The starting design was a helical minibinder of 91 residues that rested mainly by its first two helices against NAD(P)H-dependent oxidoreductase subunit E from a Desulfurococcaceae archaeon. All structures described here were computed, and the outcomes were predicted from them rather than measured.

Target sequence: MYYEQSKTYLRAPQSSVMLDSGRRLSVVDKVIYRYGADRSKLINMLQEIQKEFQHLPRQALEMLSVKLGISLSEIINVATFYHQFRLEPVGVYVIQVCFGTTCYLKGSSEIYESMRKVLGLRERENTARDGTITVEKARCFGCCSLAPVIMVTSSDGSERYVHGRLNSSESKRIVLDYRSKALMKLKGPRNE

Starting binder sequence: GDEKRDLLFRLMNKLEEAAKELGLSEEQMYEFYDLFNDFSPVIILNDEVYEKYKDLIEEIASMSVDELVKKVGKSPESFLKFMEKLYELVQ

Predicted structure:
Amino acid sequence: MYYEQSKTYLRAPQSSVMLDSGRRLSVVDKVIYRYGADRSKLINMLQEIQKEFQHLPRQALEMLSVKLGISLSEIINVATFYHQFRLEPVGVYVIQVCFGTTCYLKGSSEIYESMRKVLGLRERENTARDGTITVEKARCFGCCSLAPVIMVTSSDGSERYVHGRLNSSESKRIVLDYRSKALMKLKGPRNE
Amino acid sequence: GDEKRDLLFRLMNKLEEAAKELGLSEEQMYEFYDLFNDFSPVIILNDEVYEKYKDLIEEIASMSVDELVKKVGKSPESFLKFMEKLYELVQ
Repeated sequence: MYYEQSKTYLRAPQSSVMLDSGRRLSVVDKVIYRYGADRSKLINMLQEIQKEFQHLPRQALEMLSVKLGISLSEIINVATFYHQFRLEPVGVYVIQVCFGTTCYLKGSSEIYESMRKVLGLRERENTARDGTITVEKARCFGCCSLAPVIMVTSSDGSERYVHGRLNSSESKRIVLDYRSKALMKLKGPRNE
Repeated sequence: GDEKRDLLFRLMNKLEEAAKELGLSEEQMYEFYDLFNDFSPVIILNDEVYEKYKDLIEEIASMSVDELVKKVGKSPESFLKFMEKLYELVQ
């Protein structure tokens, strides 16, 4: 009973991210047209759709199903087989923790787990329930001299930051700082 | 701004230390983080609430772990109850 009311004023990005029927569907049609609606290019189309939306919206997958003549369940099977694809919306900020060899040896798994713990992320959750932060493992960024490294990008594409030489305490501070910024963005502009 | 985030970070670290001292289980640690993450946005998003409670939060963040453990009742269950009360207070 208590939980039902506490969730309505901090909506997750996945519940606030909506496909604008005209504009966002137009982008998906352009992607399908670019590849000639060719079923053998399904992965390429999924990659471009994800680049646009930062995940694979169900409505986009439904359009692919109709336009390519492939069942929705088959498209979802392809998307889940390849680890690069996200079926869920991402938070306001996406934190990618480098798992390249140098970063791994310098403790990137401790960085990754520390961030997840602070956000209360359980097994298979990558995005905070308030829709603020997504935490992911990523391939090497080419910044080995800064190991361990994270990259933080905003989901709207307007912000990008690199943080290096991290330890667990610094990573906890960083994730909370970005969460605070995300909360302010979700609330809207203020005079402060 | 920066002062709120710094205070909340110090509070989280102090509460984590108390939770570890009290021996919270893995599930109880998830509950702790859920409660803290319910509490902290209220402070972050509401300057009036922050101003009203910043001295109390500072007091908690500045306690020794031993003092805090005594205040919350020396068990994982009482610690989680304290966390619930903290959230209720700022409502």

Binder helix 1 lay against the target helix that carries Lys172, Arg173, Leu176 and Asp177. Binder helix 2 ran from the target's loop residues Arg122 and Arg129, past Val118, to Arg179, Leu183, Met184 and Lys187. Each variant was made from, and compared with, the best design so far, called the template.

## Variant 1: Glu27Asp and Leu45Gln

Both mutations fell in binder helix 2. Glu27 had formed a salt bridge with target Arg122, while Leu45 had rested against target Leu183, Met184 and Lys187, its backbone hydrogen bonding to that lysine. The variant underperformed in silico and was set aside. It could not be placed reliably on the target. A shorter acid may have reached the arginine less easily, or polar glutamine may have suited the hydrophobic patch poorly.

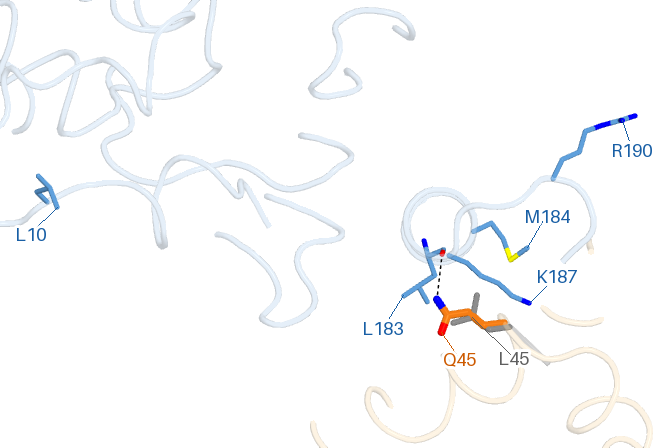
Leu45Gln is shown with the old side chain in gray, the new one in orange, and target residues, including Leu183, Met184 and Lys187, in blue. In every panel, a dashed line is a polar contact in that particular model; the text follows the consensus of the predictions, so the two can differ.

## Variant 2: Glu27Lys and Tyr30Phe

Glu27Lys reversed the charge facing target Arg122, and Tyr30Phe removed the hydroxyl from a ring that had lain against target Gly120 and Arg122. Computed binding went down, so the starting design remained the template. No dependable binding arrangement emerged. Repulsion between lysine and arginine was a plausible cause, although the missing hydroxyl could also have mattered.

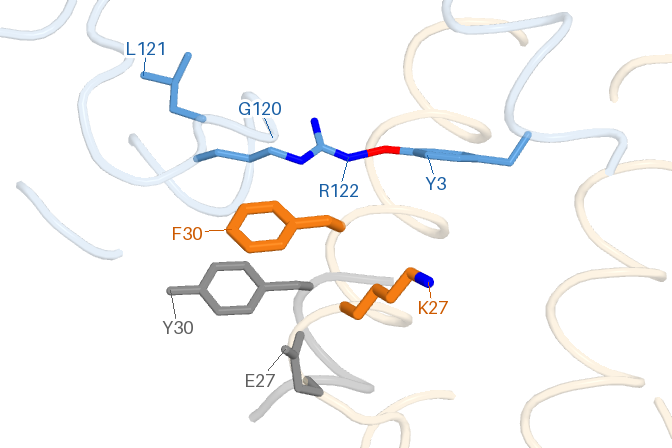
Tyr30Phe and Glu27Lys appear with target Tyr3, Gly120, Leu121 and Arg122.

## Variant 3: Phe9Met

In binder helix 1, methionine replaced Phe9, whose ring had leaned on target Lys172 and Arg173. This variant came out behind in the prediction and was dropped. Its position on the target was uncertain, but a flexible methionine probably covered the long stems of lysine and arginine less well than a flat, rigid ring.

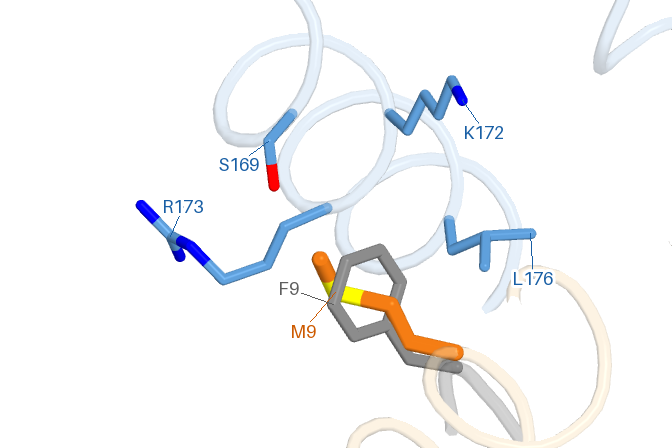
Phe9Met is drawn among target Ser169, Lys172, Arg173 and Leu176.

## Variant 4: Asn37Ile

Isoleucine replaced Asn37 in binder helix 2. The asparagine had hydrogen bonded to the backbone of target Val118 and had both touched and hydrogen bonded to target Arg179. Computed binding was essentially unchanged, and the template stayed. Ile37 kept the backbone hydrogen bond to Arg179 and nestled against it and target Leu119, while binder Met12 lost contact with Val118. New nonpolar contact apparently offset what was lost.

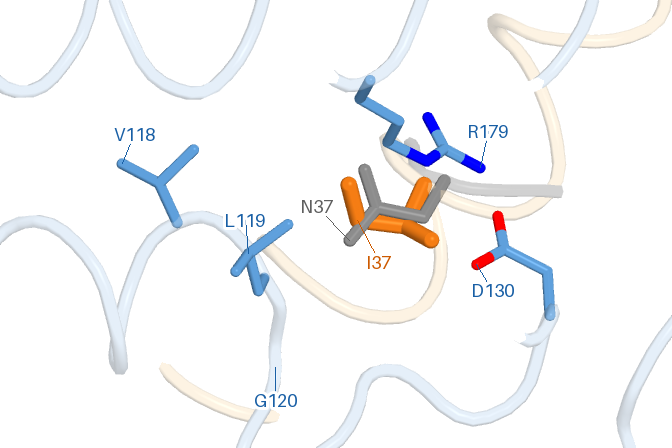
Asn37Ile is shown with target Val118, Leu119, Gly120, Asp130 and Arg179.

## Variant 5: Pro41Ala

Pro41, within binder helix 2, had pressed against target Arg179 and Leu183. With alanine in its place, the modelled interface improved, and this variant became the template. Ala41 only grazed those residues, but binder Phe9 gained contact with target Leu176. Proline cannot donate a helical backbone hydrogen bond, whereas alanine favors helices, so the benefit may have come from a more regular helix that seated the binder better.

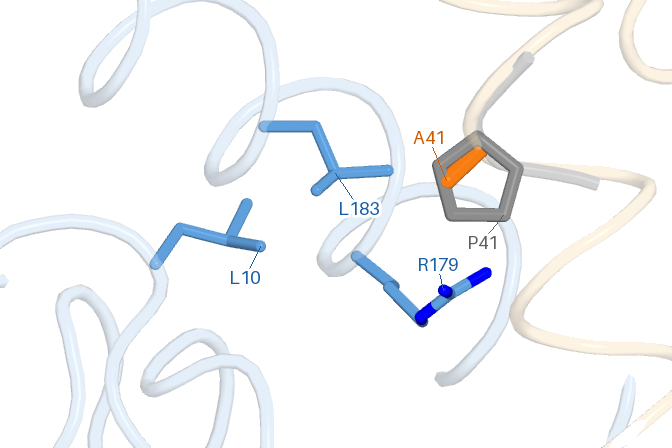
Pro41Ala appears beside target Leu10, Arg179 and Leu183.

## Variant 6: Glu16Ala and Glu27Asp

Glu16Ala removed the helix 1 acid that had paired with target Lys172, and Glu27Asp shortened the one paired with target Arg122. Computed binding fell sharply, and neither mutation was kept. The model gave no trustworthy placement. These salt bridges may have helped to orient the binder on a basic surface, though the cost of each mutation could not be separated.

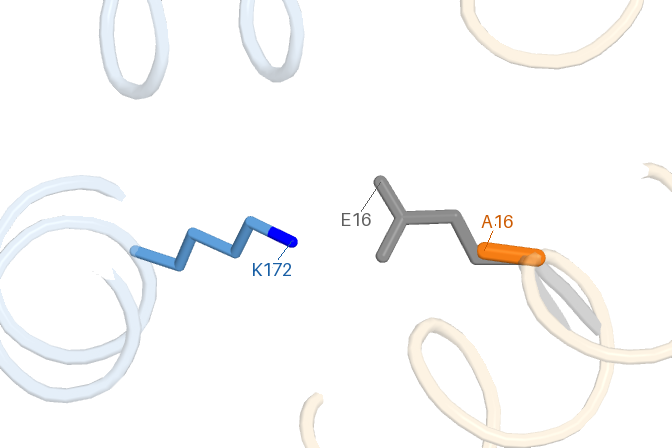
Glu16Ala is shown with target Lys172, with the variant superimposed on the template's pose.

## Variant 7: Met12Leu

Met12 in binder helix 1, which touched target Val118 and Lys172 in this template, became leucine. The prediction was about level, and methionine was retained. Leu12 contacted target Val118 and Leu176, and neighboring binder Asn13 gained a hydrogen bond to Lys172. The site seemed to accept either medium-sized hydrophobic side chain.

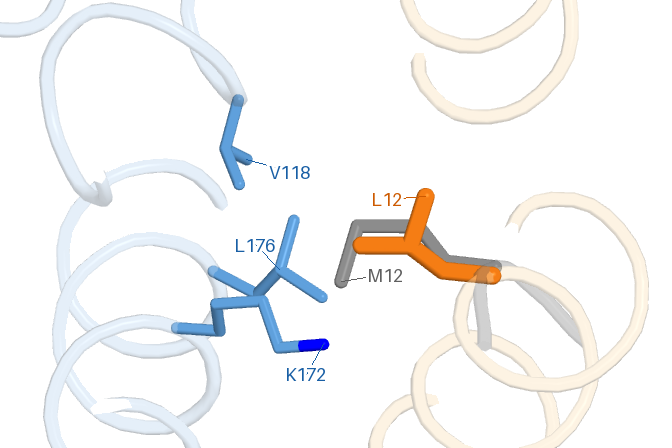
Met12Leu is drawn with target Val118, Lys172 and Leu176.

## Variant 8: Tyr33Arg

Arginine replaced Tyr33 of binder helix 2, which had covered target Lys117 and Val118. The variant underperformed by a wide margin in silico and was discarded. Its contacts could not be assigned with confidence. The mutation probably exchanged useful nonpolar surface for an unfavorable positive charge beside Lys117.

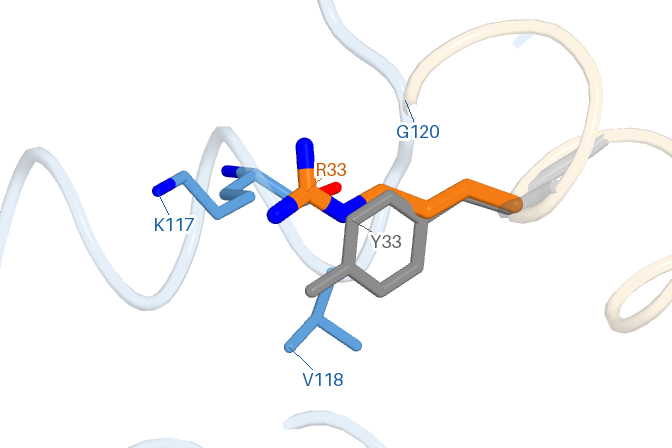
Tyr33Arg appears with target Lys117, Val118 and Gly120, with the variant overlaid on the template's pose.

## Variant 9: Asp2Gly and Asp38Leu

Binder Asp2 in helix 1 became glycine, and Asp38 in helix 2 became leucine. Neither aspartate had held a consistent contact with the target. The variant came out far ahead in the prediction, and both mutations entered the template. The new residues made no lasting contact either, so the contacts did not explain the gain. Reduced negative charge or a steadier helix 2 might have contributed, but neither mutation was tested alone.

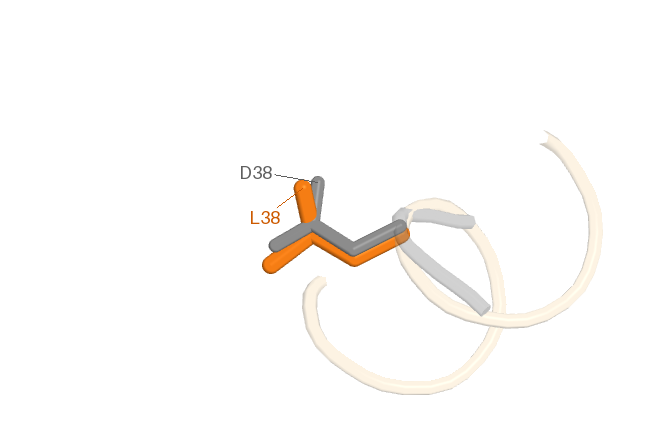
Asp38Leu is shown with no target residue near enough to be drawn.

## Variant 10: Ser40Gln and Ala41Tyr

Adjacent residues in binder helix 2 were enlarged: Ser40, which had hydrogen bonded to target Arg179, and Ala41, which had brushed Arg179 and Leu183. The modelled interface deteriorated greatly, leaving the template in place.

Gln40 nevertheless hydrogen bonded to target Arg179, Ser180 and the backbone of Leu176, and Tyr41 lay against target Tyr9 and Leu183. Binder Leu35 and Ile44 also reached target Tyr2 and Met184, respectively. The added bulk may have forced a less favorable seating, for which extra contacts could not compensate.

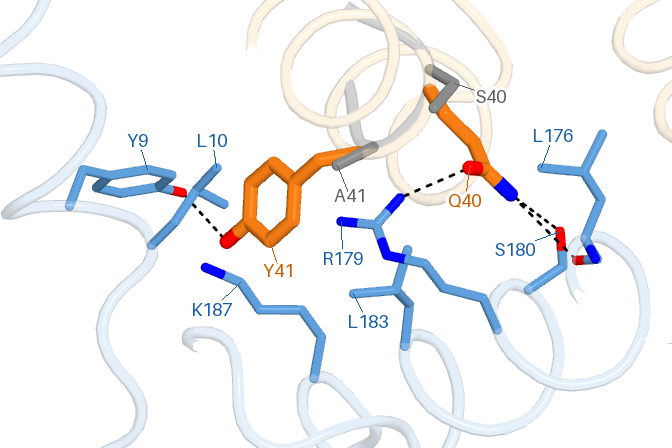
Ala41Tyr and Ser40Gln appear with target residues including Tyr9, Leu176, Arg179, Ser180 and Leu183, with the old binder overlaid on the new pose.

## Variant 11: Arg5Val

Valine replaced Arg5 in binder helix 1. The arginine had lain along target Asp177 and Ser180 and formed a salt bridge with the aspartate. Computed binding went up, and the mutation was carried forward. Val5 fitted against target Arg173, Leu176 and Asp177, while binder Tyr30 lost contact with target Gly120. Compact nonpolar packing, perhaps helped by removing a positive charge near Arg173, seemed to be worth more than the salt bridge.

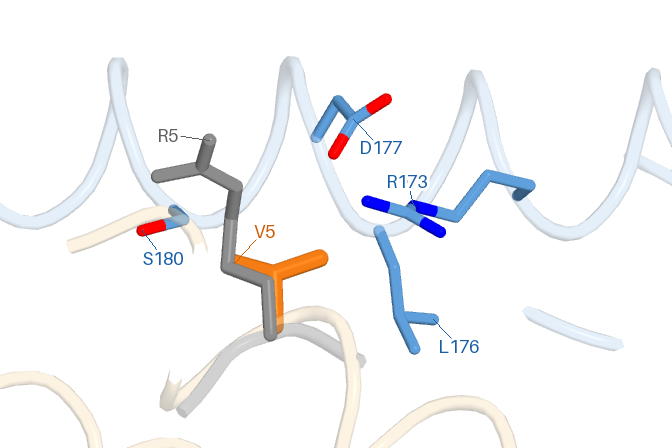
Arg5Val is drawn with target Arg173, Leu176, Asp177 and Ser180.

## Variant 12: Tyr33Ile

The ring of binder Tyr33, still over target Lys117 and Val118, gave way to isoleucine. The variant performed about as well as the template in silico and was not adopted. Ile33 only skimmed target residues Lys117 through Gly120. Binder Tyr30 regained its contact with Gly120, and binder Lys20 no longer sat near the like charge of target Lys172. These adjustments may have balanced the looser fit, and an aromatic ring appeared dispensable here.

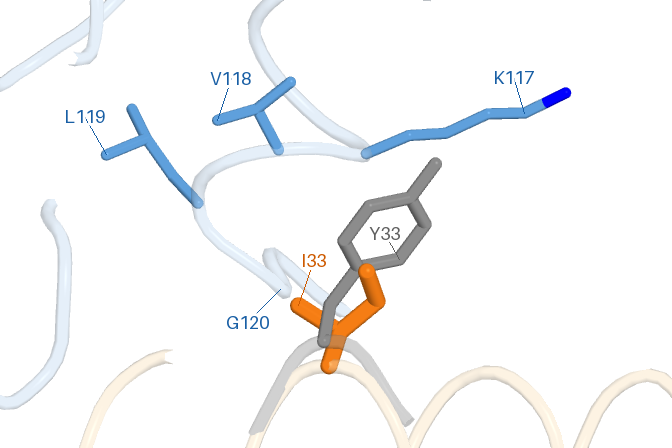
Tyr33Ile is shown beside target Lys117, Val118, Leu119 and Gly120.

## Variant 13: Met12Leu

Met12Leu was made in the current template, where the methionine touched target Val118, Lys172 and Leu176. Computed binding hardly moved, and Met12 stayed. Of those contacts, leucine kept only Val118. Binder Asn13 gained a hydrogen bond to target Lys172 and binder Lys20 was no longer close to that lysine, but binder Asp34 lost a salt bridge with target Arg122. Small gains and losses presumably cancelled.

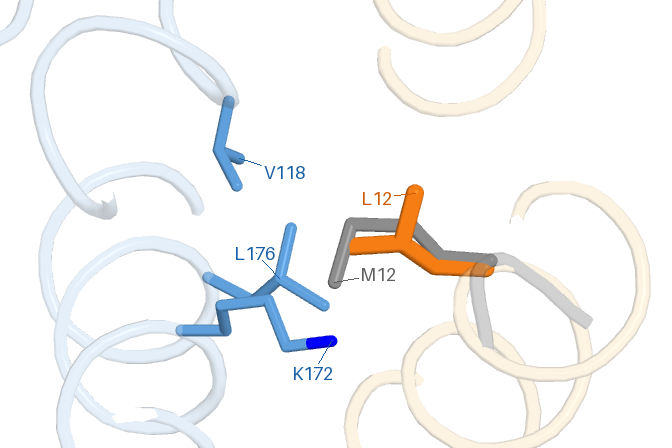
Target Val118, Lys172 and Leu176 are drawn around the Met12Leu mutation.

## Variant 14: Leu8Lys

Leu8 of binder helix 1 had made only glancing contact with target Leu176. With lysine there, the design came out far behind in the prediction and was rejected.

Lys8 hydrogen bonded to target Ser180 and the backbone of Leu176, but brought its charge close to target Arg179. Binder Val5 lost contact with target Arg173 and Leu176, and binder Phe9 also parted from Leu176. Repulsion and disturbed helix 1 packing probably outweighed the new contacts of binder Tyr30, Ala41 and Ile44 with target Gly120, Leu183 and Met184, respectively.

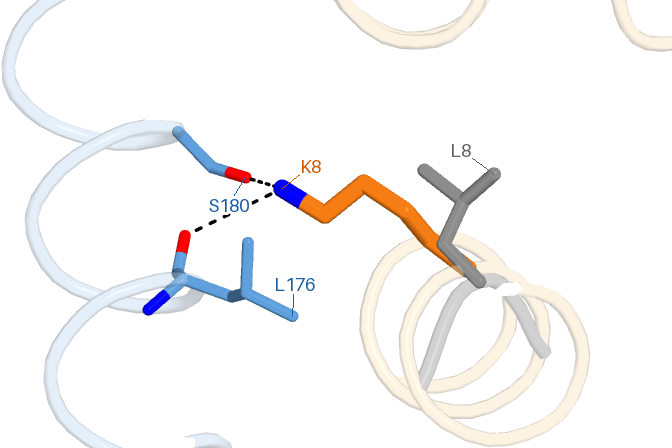
Leu8Lys appears with target Leu176 and Ser180.

## Variant 15: Val5Arg and Ser40Thr

Val5Arg restored arginine where valine had met target Arg173, Leu176 and Asp177, and Ser40Thr added a methyl group to a hydrogen-bonding partner of target Arg179. Computed binding went down steeply, and the template was kept. Arg5 resumed its contacts with target Asp177 and Ser180, including the salt bridge, and Thr40 still bonded to Arg179. Binder Met12 lost contact with Leu176, although binder Lys20 no longer crowded target Lys172. Giving up valine likely contributed, given variant 11, and the branched threonine may have added a cost.

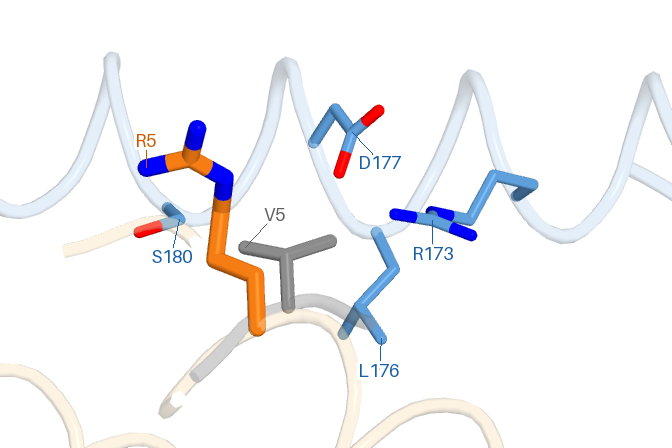
Val5Arg is shown among target Arg173, Leu176, Asp177 and Ser180.

## Variant 16: Asn37Glu and Ile44Arg

These mutations introduced charges into binder helix 2. Asn37 had hydrogen bonded to the backbone of target Val118 and, through its own backbone, to target Arg179, while Ile44 had rested on target Ser180 and Leu183. The variant underperformed severely in silico and went no further. No reliable complex was obtained. Glutamate's charged side chain cannot donate a hydrogen bond as asparagine's can, and arginine may have been ill suited to Leu183, so either could have been responsible.

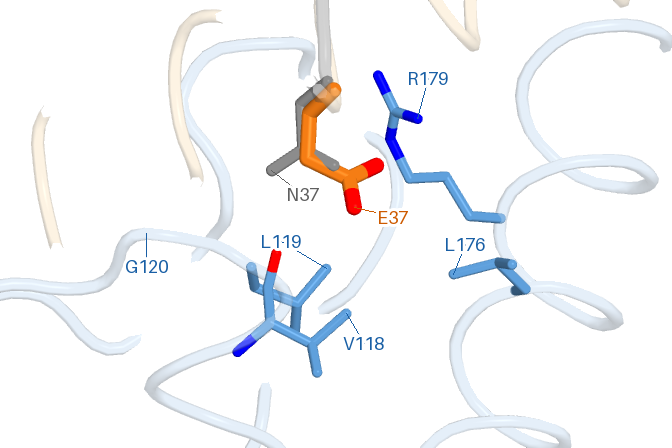
Asn37Glu appears with target Val118, Leu119, Gly120, Leu176 and Arg179, with the variant placed on the template's pose.

## Variant 17: Phe9Tyr and Tyr33Phe

A hydroxyl was added to binder Phe9, which had contacted target Lys172, Arg173 and Leu176, and removed from binder Tyr33, which had covered target Lys117 and Val118. The prediction was roughly a tie, so the template stood. Both rings kept their partners, and binder Tyr9 added hydrogen bonds to the side chain and backbone of target Ser169. The hydroxyls seemed to matter little, unless their effects cancelled.

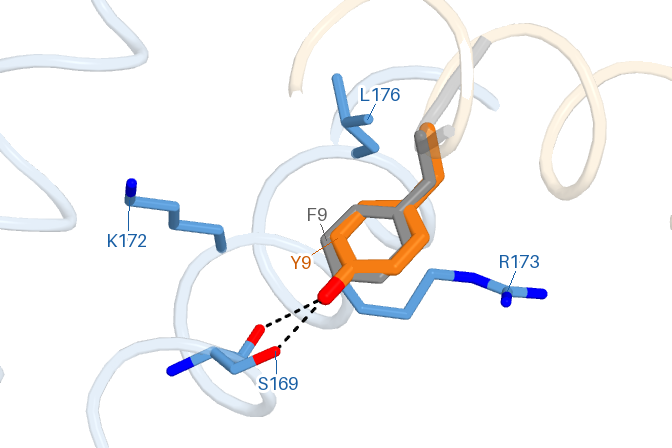
Phe9Tyr is drawn with target Ser169, Lys172, Arg173 and Leu176.

## Variant 18: Ala41Asp

Aspartate replaced binder Ala41, which had lightly touched target Arg179 and Leu183. The modelled interface deteriorated, and alanine was retained. Asp41 formed a salt bridge with Arg179 and lay against Leu183, and binder Asn37 gained a hydrogen bond to Arg179. However, the new acid sat close to target Asp130, and binder Leu45 lost its contact with target Met184 and its backbone hydrogen bond to target Lys187. Repulsion and a loosened helix end probably cost more than the salt bridge returned.

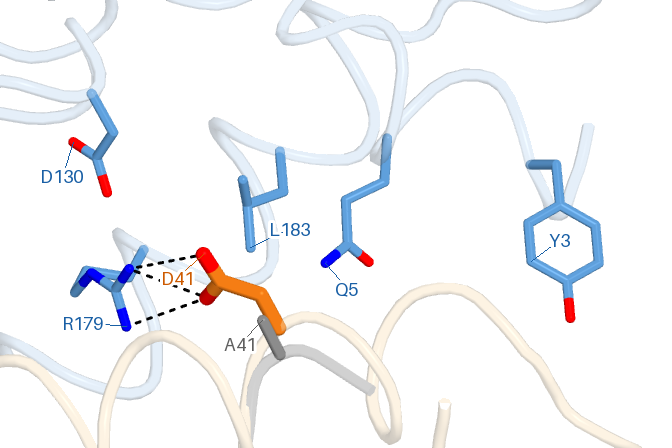
Ala41Asp is shown with target Tyr3, Gln5, Asp130, Arg179 and Leu183.

## The final design

The best design was variant 11, which carried Asp2Gly, Arg5Val, Asp38Leu and Pro41Ala. It far outperformed the starting design in silico, and its interface was predicted with confidence.

Final binder sequence: GGEKVDLLFRLMNKLEEAAKELGLSEEQMYEFYDLFNLFSAVIILNDEVYEKYKDLIEEIASMSVDELVKKVGKSPESFLKFMEKLYELVQ

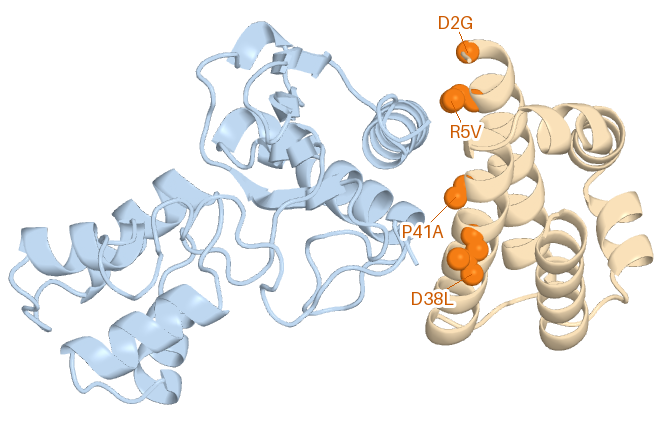
The final complex is shown with the target in pale blue, the binder in pale orange, and the side chains that differ from the start as orange spheres.

On binder helix 1, the predictions favored nonpolar side chains around target Leu176 and the stems of Lys172 and Arg173: a compact valine at position 5, an aromatic ring at 9, and methionine or leucine at 12. On helix 2, they accepted a ring or isoleucine at 33 and asparagine or isoleucine at 37, and preferred a small, neutral alanine at 41. The best model also kept a small serine at 40, bonded to target Arg179, and hydrophobic Ile44 and Leu45 over target Leu183. Around this core, binder acids at 6, 16, 27 and 34 met target Arg173, Lys172, Arg122 and Arg129, respectively. Support for these acids and for positions 40, 44 and 45 was less direct, since none was mutated alone.

The predictions disfavored positive charge at binder positions 5, 8 and 33, and proline or aspartate at 41. Paired mutations further argued against bulk at 40 and 41, new charges at 37 and 44, and weakening the acids at 16 and 27. Overall, they favored snug nonpolar packing bordered by acidic residues, and did not reward extra hydrogen bonds or salt bridges that came at the expense of that fit.